# Reading a nanobody interface on acylphosphatase, swap by swap

The target is an acylphosphatase from a Flavobacteriales bacterium, a member of a family of small enzymes that hydrolyze acyl phosphates. The site is a surface where a helix lies beside beta strands, and the binder is a 122-residue nanobody.

Target sequence: MKKYPKQLNIRIFGKVQGVWFRKSVKEQALRIGITGIVMNEPDGSVFIVAKGTEAQLDEFISYCSKGPELAEVKNIHIEEEEVKSFDGFQIIRD

Starting nanobody: QVQLQESGGGSVQAGGSLTLSCAASGYTRRRYGMGWFRQAPGKENEGVAAISIFGSFTTYADSVKGRFTISRDNAKDTVYLRMNSLKPEDTAIYYCASGFTRINNPGGVEYWGQGTQVTVSS

Folding the sequences together gives this model.
């Protein structure tokens, strides 16, 4: 049961595409209980929409700040947005 | 424009306590990790403590674990560093920082405060 869910729009910059970032993010989101999406952006960043409790989102952001072994996360921009409904956690490709 | 305003610095005898505050303004929908860095005379900038966006996680430099506590009040957009059992080696300019939550990665800091001096006499 979710208590006070929030939605964050997260943009991750650095060496973050082509390093299995989206797959790793999905695996962690499902483990933690985050719903939403992840996608690559044309500017080289990774964009994530994540819905969960504050505790779930803190844990999820902690993972995203590291990323998988081959990633180099240089910066993260996070904005809170109006909560939407999602079907699990999906990787979005073009 | 985002601004970070530190307060609470000053002079204290060894073994004493101080609490630093950092009030953030200019953020609207942005959410951010917060932390404290310090720079002692003649030394490199070092991370001291960091706190996650909603406060679920904190991290500390080994040199301050057990003595310093970071906390946040998101209703006031304010972060605190409670410093107990202060030592002369804690003497430094303390900077509030926002952006990244990890204390060993200053490259991800988006905004720095102006700094507040903490002086610990033996």
């Amino acid at each position: 049961m979710k208590k006070y869910p929030k939605q964050l729009n997260i943009r991750i910059f650095g060496k973050v595409q082509g390093v299995w970032f989206r797959k790793s993010v999905k695996e962690q989101a499902l483990r933690i209980g985050i719903t939403g999406i992840v996608m690559n952006e044309p500017d080289g960043s990774v964009f994530i929409v994540a819905k969960g409790t504050e505790a779930q989102l803190d844990e999820f952001i902690s993972y995203c700040s590291k990323g998988p072994e081959l990633a180099e996360v240089k910066n993260i921009h996070i904005e809170e947005e109006e909560v939407k409904s999602f079907d699990g956690f999906q990787i979005i490709r073009d | 424009q985002v601004q970070l305003q530190e307060s609470g610095g000053g002079s204290v005898q060894a073994g004493g306590s101080l609490t630093l505050s950092c009030a953030a303004s200019g953020y609207t929908r942005r959410r951010y990790g917060m932390g404290w860095f310090r720079q002692a005379p003649g030394k490199e900038n070092e991370g001291v403590a960091a706190i996650s966006i909603f406060g679920s996680f904190t991290t500390y430099a080994d040199s301050v674990k057990g003595r310093f506590t970071i906390s946040r009040d998101n209703a006031k957009d304010t972060v605190y560093l409670r410093m107990n059992s202060l030592k002369p080696e804690d003497t430094a300019i303390y900077y509030c920082a926002s952006g990244f939550t990890r204390i060993n990665n200053p490259g991800g800091v988006e905004y720095w405060g102006q700094g507040t001096q903490v002086t610990v006499s033996s």

Numbering runs sequentially along each chain, with no antibody scheme. The target's helix presents Asp58, Ile61 and Ser65, while a neighboring strand runs from Val73 to Glu80. The nanobody meets them with its three binding loops, CDR1, CDR2 and CDR3.

All structures and binding outcomes here come from computer prediction rather than experiment. Each variant is compared with the baseline, the best design up to that point, and every swap is in the nanobody.

## 1. What does I53N do?

Ile53 in CDR2 rests against the target's Ile61 and Ile78, and its backbone hydrogen-bonds to Asp58. Predicted affinity decreases, so the baseline stays. Asn53 keeps the bond and the Ile61 contact but loses Ile78. A polar amide probably suits this hydrophobic patch less well.

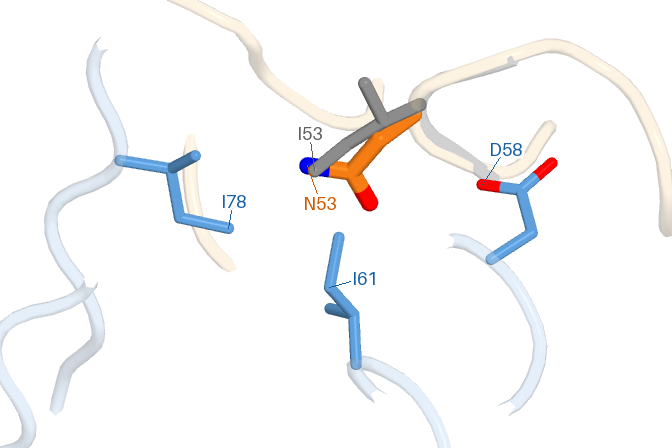
I53N beside target Asp58, Ile61 and Ile78, with the old side chain gray, the new one orange and target residues blue. In every panel, a dashed line is a polar contact in that particular model; the text goes by what most predictions agree on, which may be fewer bonds.

## 2. How do R29D, I53T and E110D fare together?

Arg29 in CDR1 forms salt bridges with target Glu79 and Glu81 and pairs its backbone with that of Glu80. Ile53 lies on the hydrophobic patch, and Glu110 in CDR3 grazes target Asn75.

Predicted affinity decreases sharply. Asp29 puts a negative charge near Glu79, Thr53 keeps only its backbone bond, and Asp110 still grazes Asn75. The nanobody shifts: its Tyr32 meets the helix, while Arg30 and Arg31 lose contacts along the strand. Charge repulsion and lost packing may both contribute.

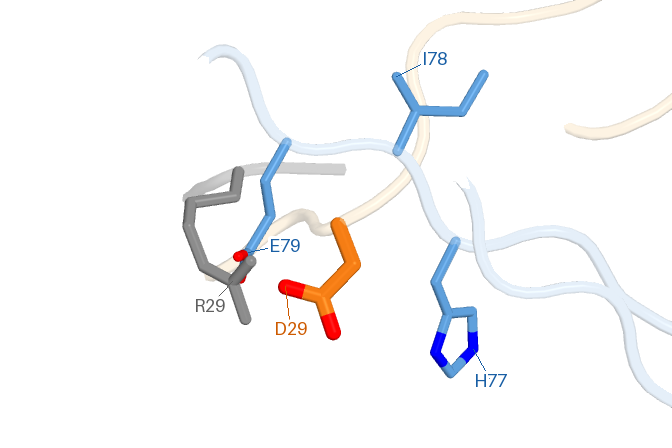
R29D near target His77, Ile78 and Glu79, with the old binder laid onto the new pose.

## 3. What follows from S52H and I53D?

Ser52 in CDR2 hydrogen-bonds to and nestles against target Asp58, while Ile53 covers Ile61 and Ile78. The result is a large decrease in predicted affinity, with no reliable binding arrangement. Histidine may crowd the serine's space, and aspartate brings charge to a greasy patch beside an acidic residue.

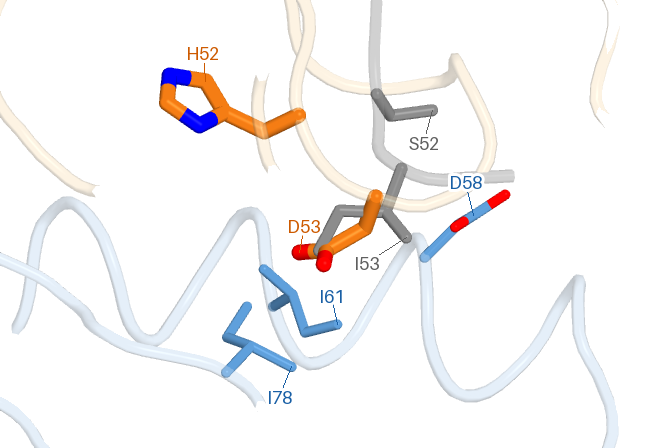
S52H and I53D with target Asp58, Ile61 and Ile78.

## 4. What happens with R29L and F100Y?

Arg29 engages the target's acidic stretch from Glu79 to Glu81, and Phe100 in CDR3 leans on target Ile76. Predicted affinity decreases steeply. Tyr100 keeps Ile76 and adds Ser65, but Leu29 makes no lasting contact, and the nanobody's Arg31 loses its salt bridge to Glu80. The weakened charge pairing is the likelier cause, though the swaps are not separated.

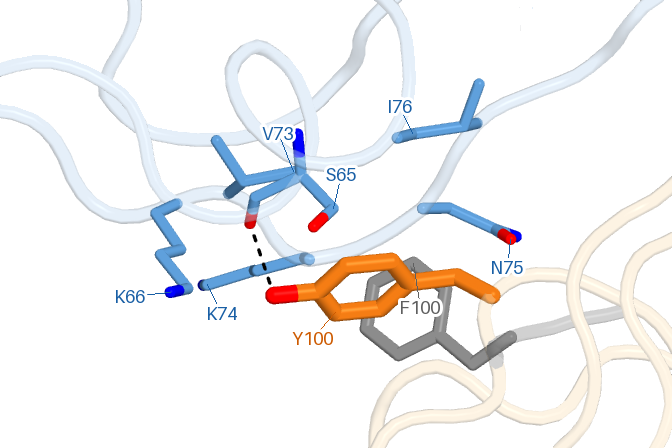
F100Y with target Ser65, Ile76 and nearby residues.

## 5. Where do I53V and F57S lead?

Ile53 contacts target Ile61 and Ile78, and Phe57 in CDR2 lies over Asp58 and Glu59. Predicted affinity is about unchanged, and the baseline stands.

Val53 keeps Ile61 and the backbone bond but loses Ile78, which the nanobody's Arg31 now packs against. Ser57 only brushes Asp58. Unlike asparagine, valine keeps position 53 hydrophobic, which may explain the tolerance, and the ring at 57 appears dispensable.

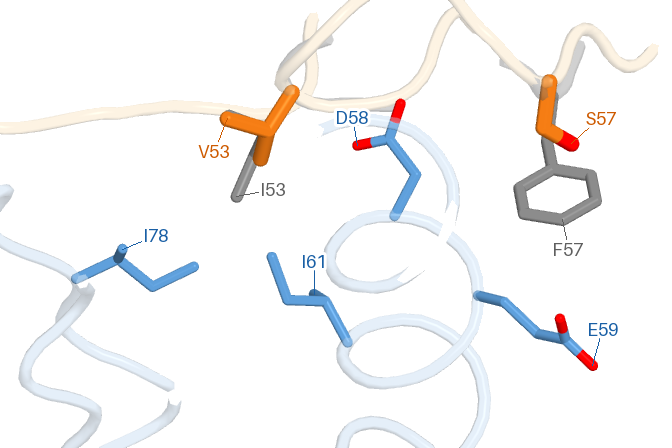
I53V and F57S with target Asp58, Glu59, Ile61 and Ile78.

## 6. What comes of F54P, F57V and F100M?

Phe54 in CDR2 sits among the target's Lys6, Leu8, Glu54, Leu57 and Asp58, with a backbone hydrogen bond to Asp58. Phe57 covers Asp58 and Glu59, and Phe100 touches Ile76.

Predicted affinity decreases greatly, and no dependable pose emerges. Proline is the main suspect, since it lacks both the large ring and the backbone NH needed to donate a hydrogen bond.

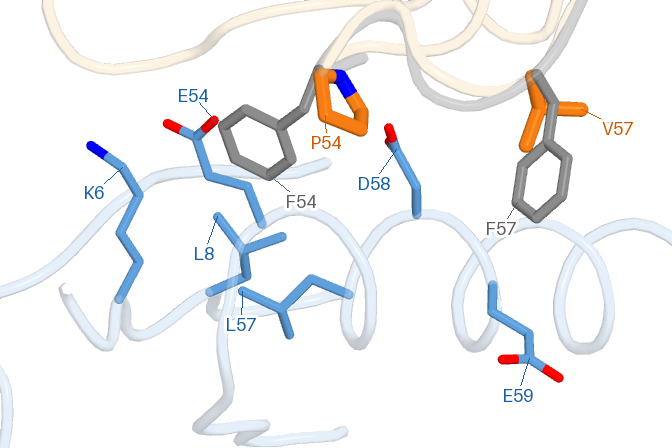
F54P and F57V near target Leu8, Leu57, Asp58 and Glu59, with the variant laid onto the earlier pose.

## 7. How does the nanobody respond to R29K, G55S and S56I?

Arg29 bridges to target Glu79 and Glu81. In CDR2, Gly55 and Ser56 both bond to target Asp58 through their backbones, and Ser56 adds its hydroxyl.

This variant's predicted affinity decreases. Lys29 keeps Glu81 and the backbone pairing with Glu80 but loses Glu79. Both CDR2 backbone bonds survive, and Ile56 touches target Met1 and Asp58, but it has no hydroxyl to offer. The missing polar contacts may outweigh the new packing.

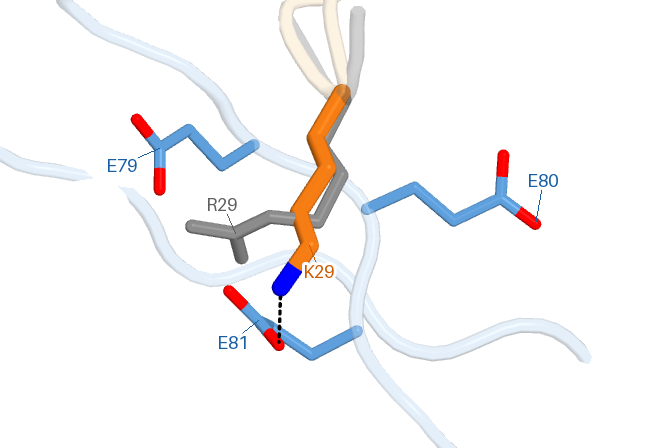
R29K with target Glu79, Glu80 and Glu81.

## 8. What is the effect of R30K and F57I?

Arg30 in CDR1 rests on target Glu79, and Phe57 on Asp58 and Glu59. Predicted affinity increases, and both swaps enter the baseline.

Lys30 only skims Ile78 and Glu79, and Ile57 contacts just Asp58. The nanobody's Arg31 gains packing on Ile78, while its Arg102 loses a hydrogen bond to the Ser65 backbone. These contacts do not clearly explain the gain, and neither swap can take sole credit.

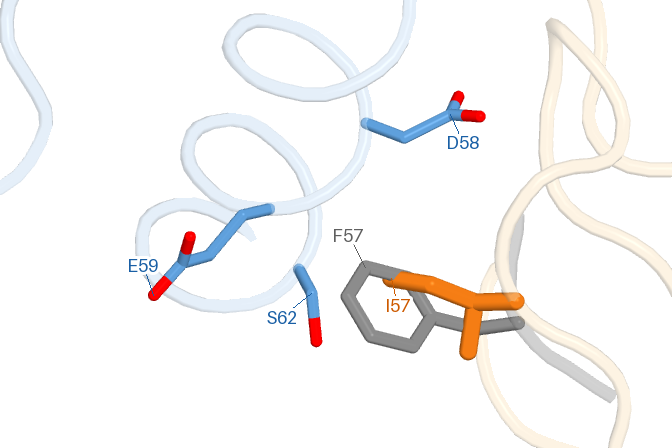
F57I with target Asp58, Glu59 and Ser62.

## 9. What do R29H, S52I and F54N bring?

In this baseline, Arg29 holds target Glu80 by the backbone and Glu81 by charge. Ser52 bonds to Asp58, and Phe54 fills the hollow by target Leu8 and Leu57.

A large decrease in predicted affinity follows, without a trustworthy pose. Any of the swaps could contribute, as they take away a dependable positive charge, a hydroxyl and an aromatic ring.

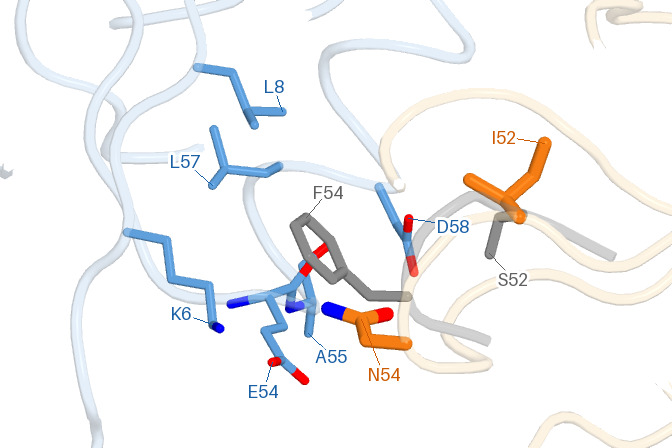
F54N and S52I near target Leu8, Leu57 and Asp58, with the variant laid onto the earlier pose.

## 10. How do S52Y, I57F and E110S play out?

Ser52 and Ile57 both contact target Asp58, and Glu110 lightly touches target His77. Predicted affinity decreases markedly, and the nanobody finds no convincing placement. Phenylalanine at 57 is compatible with the starting pose and Glu110 is peripheral, so suspicion falls on the bulky tyrosine at 52.

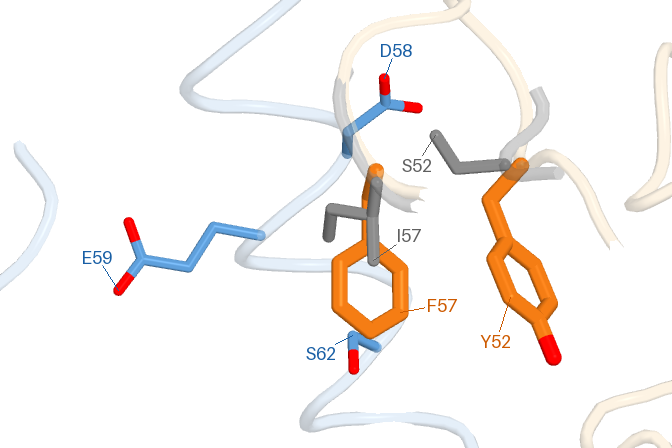
I57F and S52Y near target Asp58, Glu59 and Ser62, with the variant laid onto the earlier pose.

## 11. What about I53V with G55L?

Ile53 packs against target Ile61 and Ile78, and both it and Gly55 make backbone bonds to Asp58. The decrease in predicted affinity is large, and the binding arrangement becomes uncertain. Valine is tolerated in variant 5, which points to Leu55. This turn may need glycine's small size or backbone freedom.

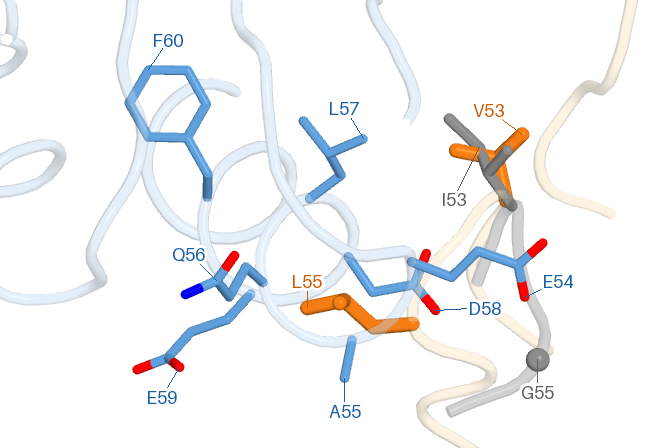
G55L and I53V near target Glu54 through Phe60, with the variant laid onto the earlier pose.

## 12. What does G33I change?

Gly33 in CDR1 has no persistent contact with the target. Predicted affinity increases, and Ile33 joins the baseline.

The new side chain lightly touches target Ile61 and Ser65, and the nanobody's Thr101 gains packing on Ile76. As the only swap, G33I earns the credit. It may fill spare room beside the helix or steady CDR3.

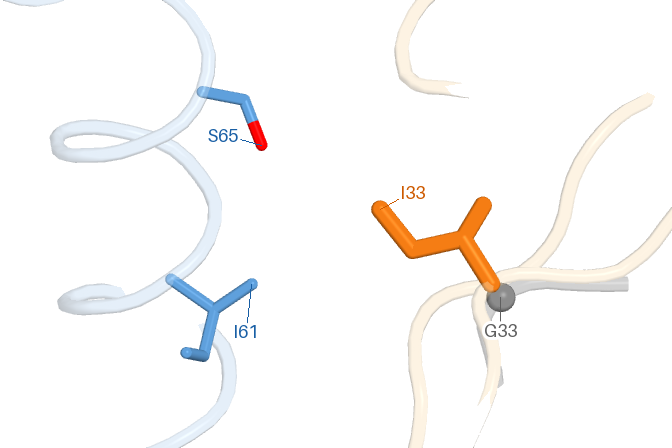
G33I with target Ile61 and Ser65.

## 13. What results from S52R and I53G?

Ser52 bonds to target Asp58, and Ile53 sits on the hydrophobic patch beside it. Here predicted affinity decreases heavily, with no credible pose. Arginine could in principle pair with aspartate, but is probably too long for this spot, and glycine removes the neighboring side-chain packing altogether.

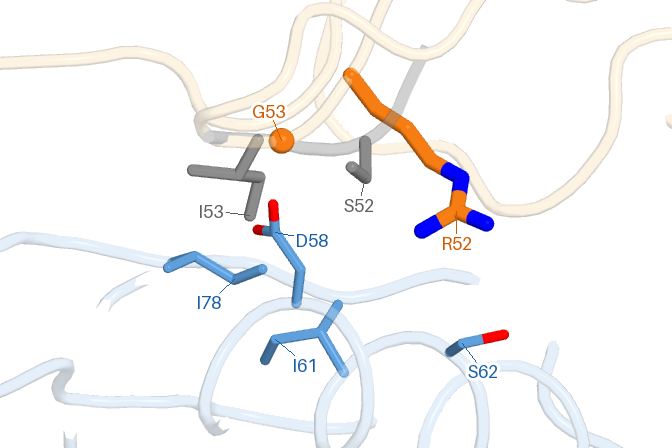
S52R and I53G with target Asp58, Ile61, Ser62 and Ile78.

## 14. How do F100N, T101V and G108L turn out?

All three lie in CDR3. Phe100 by now has no stable target contact, Thr101 rests on target Ser65 and Ile76, and Gly108 grazes Asn75. Predicted affinity increases, and all three swaps carry forward.

Asn100 hydrogen-bonds to the backbones of target Ser65 and Val73 and packs against Ile76. Val101 has no sustained contact, and Leu108 brushes Val73 and Lys74. The nanobody's Arg102 regains its Ser65 bond and rests on Lys66, while Ile33 settles onto Ile61. An amide linking helix and strand is a plausible source of the gain, though it is not tested alone.

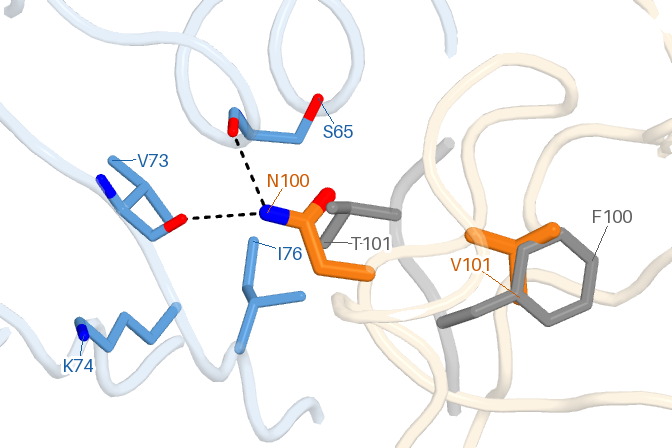
F100N and T101V with target Ser65, Val73, Lys74 and Ile76.

## 15. Where do R29K and F54V leave the design?

Arg29 engages target Glu80 and Glu81, and Phe54 occupies the hollow by Leu8 and Leu57. Predicted affinity decreases sharply, and no pose is well supported. Lys29 still allows a bound pose in variant 7, so valine is the stronger suspect. It is hydrophobic, but probably too short to replace the ring.

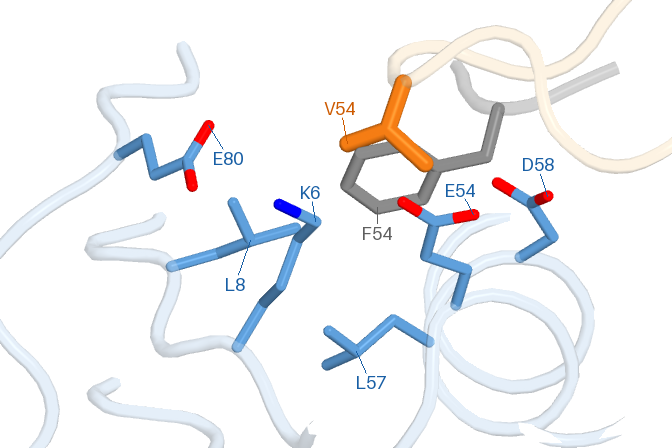
F54V with target Lys6, Leu8, Glu54, Leu57, Asp58 and Glu80.

## 16. What do S52Y, G55K and R102E do?

Ser52 and Gly55 bond to target Asp58, while Arg102 bonds to the Ser65 backbone and leans on Lys66. The variant shows a large decrease in predicted affinity.

Tyr52 spreads over Asp58, Ile61 and Ser62 but loses the hydrogen bond. Lys55 keeps its backbone bond, and Glu102 hardly reaches Lys66 despite their opposite charges. Broader packing seems not to make up for the lost hydrogen bonds.

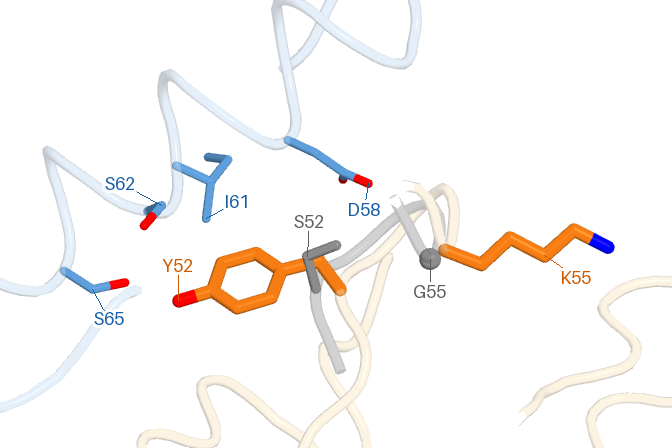
S52Y and G55K with target Asp58, Ile61, Ser62 and Ser65.

## 17. What happens with F54Y, G55F and S56Y?

Phe54, Gly55 and Ser56 wrap target Asp58 in hydrogen bonds, with the Phe54 ring in the adjoining hollow. Predicted affinity decreases greatly, leaving no reliable complex. Three consecutive aromatics probably overcrowd the turn, so this says little about tyrosine at 54 by itself.

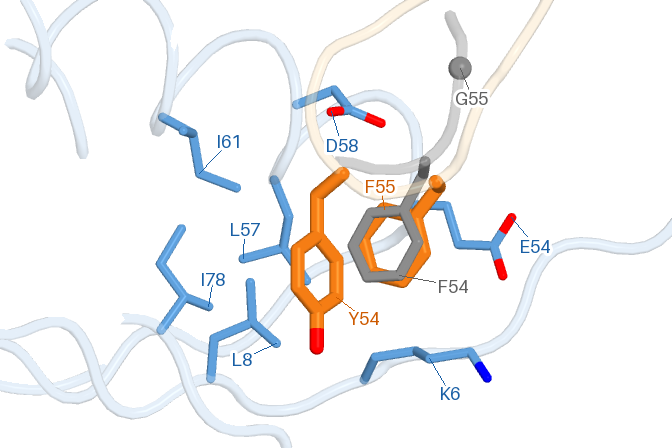
F54Y and G55F with target Leu8, Leu57, Asp58 and nearby residues.

## 18. How do G55A and N100V fare?

Gly55 makes a backbone bond to target Asp58, and Asn100 links the backbones of Ser65 and Val73 while touching Ile76. Predicted affinity decreases steeply.

Ala55 retains its bond, but Val100 has no consistent contact. Valine cannot form the amide's hydrogen bonds, which supports a role for Asn100, although alanine may also strain the CDR2 turn.

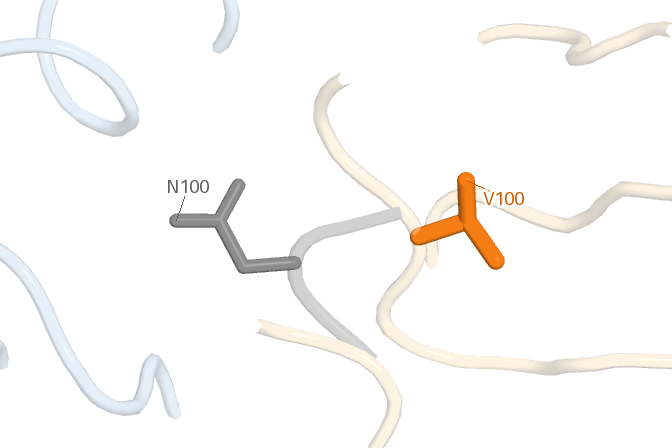
N100V with the old binder laid onto the new pose and no target residue close enough to draw.

## 19. What comes of G55W and S56D?

Gly55 and Ser56 both hydrogen-bond to target Asp58. The decrease in predicted affinity is large, no pose holds up, and the baseline stays. Tryptophan likely crowds the turn, while aspartate replaces a hydrogen-bond donor with a charge that would repel Asp58.

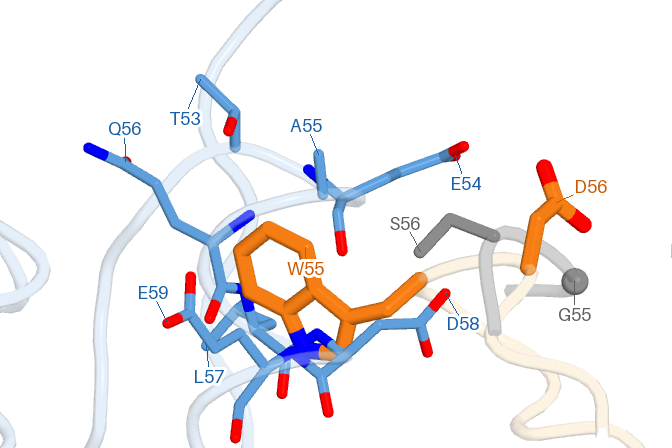
G55W and S56D near target Thr53 through Glu59, with the variant laid onto the earlier pose.

## Which design comes out ahead?

Variant 14 is the best overall, carrying R30K, G33I, F57I, F100N, T101V and G108L. Its predicted affinity is far above that of the starting nanobody, and its interface is modelled with confidence.

Final nanobody: QVQLQESGGGSVQAGGSLTLSCAASGYTRKRYIMGWFRQAPGKENEGVAAISIFGSITTYADSVKGRFTISRDNAKDTVYLRMNSLKPEDTAIYYCASGNVRINNPGLVEYWGQGTQVTVSS

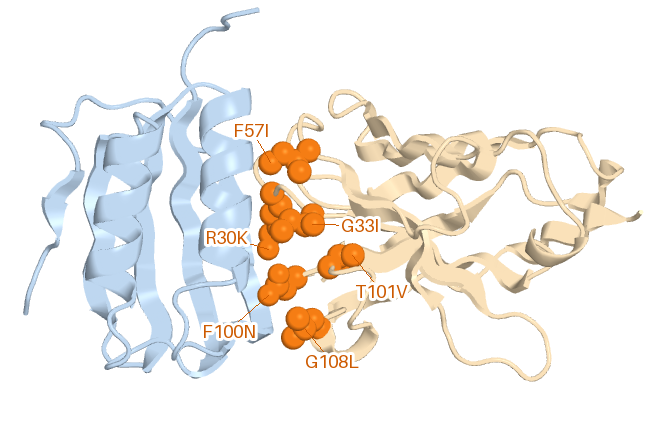
The whole final complex, with the target pale blue, the binder pale orange and side chains that differ from the start as orange spheres.

## What does this target want from a binder?

The predictions favor a compact CDR2 turn around target Asp58, with backbone hydrogen bonds from binder positions 53 to 56, small hydroxyls at 52 and 56, and glycine at 55. They favor a hydrophobic side chain at 53 and phenylalanine at 54 to fill the hollow by target Leu8 and Leu57. Position 57 is more forgiving.

In CDR1, they favor Arg29 and Arg31, which pair with the target's strand edge and its Glu80 and Glu81, and isoleucine at 33 against target Ile61. In CDR3, the preferred design uses Asn100 and Arg102 to reach target backbone at Ser65 and Val73, with Glu110 bonding to His77.

Most of these preferences are inferred from combined swaps. With that caution, the predictions argue against bulk at 52 or 55, a polar residue at 53, a small one at 54, negative charge facing the target's acidic residues, and trading well-placed hydrogen bonds for extra packing.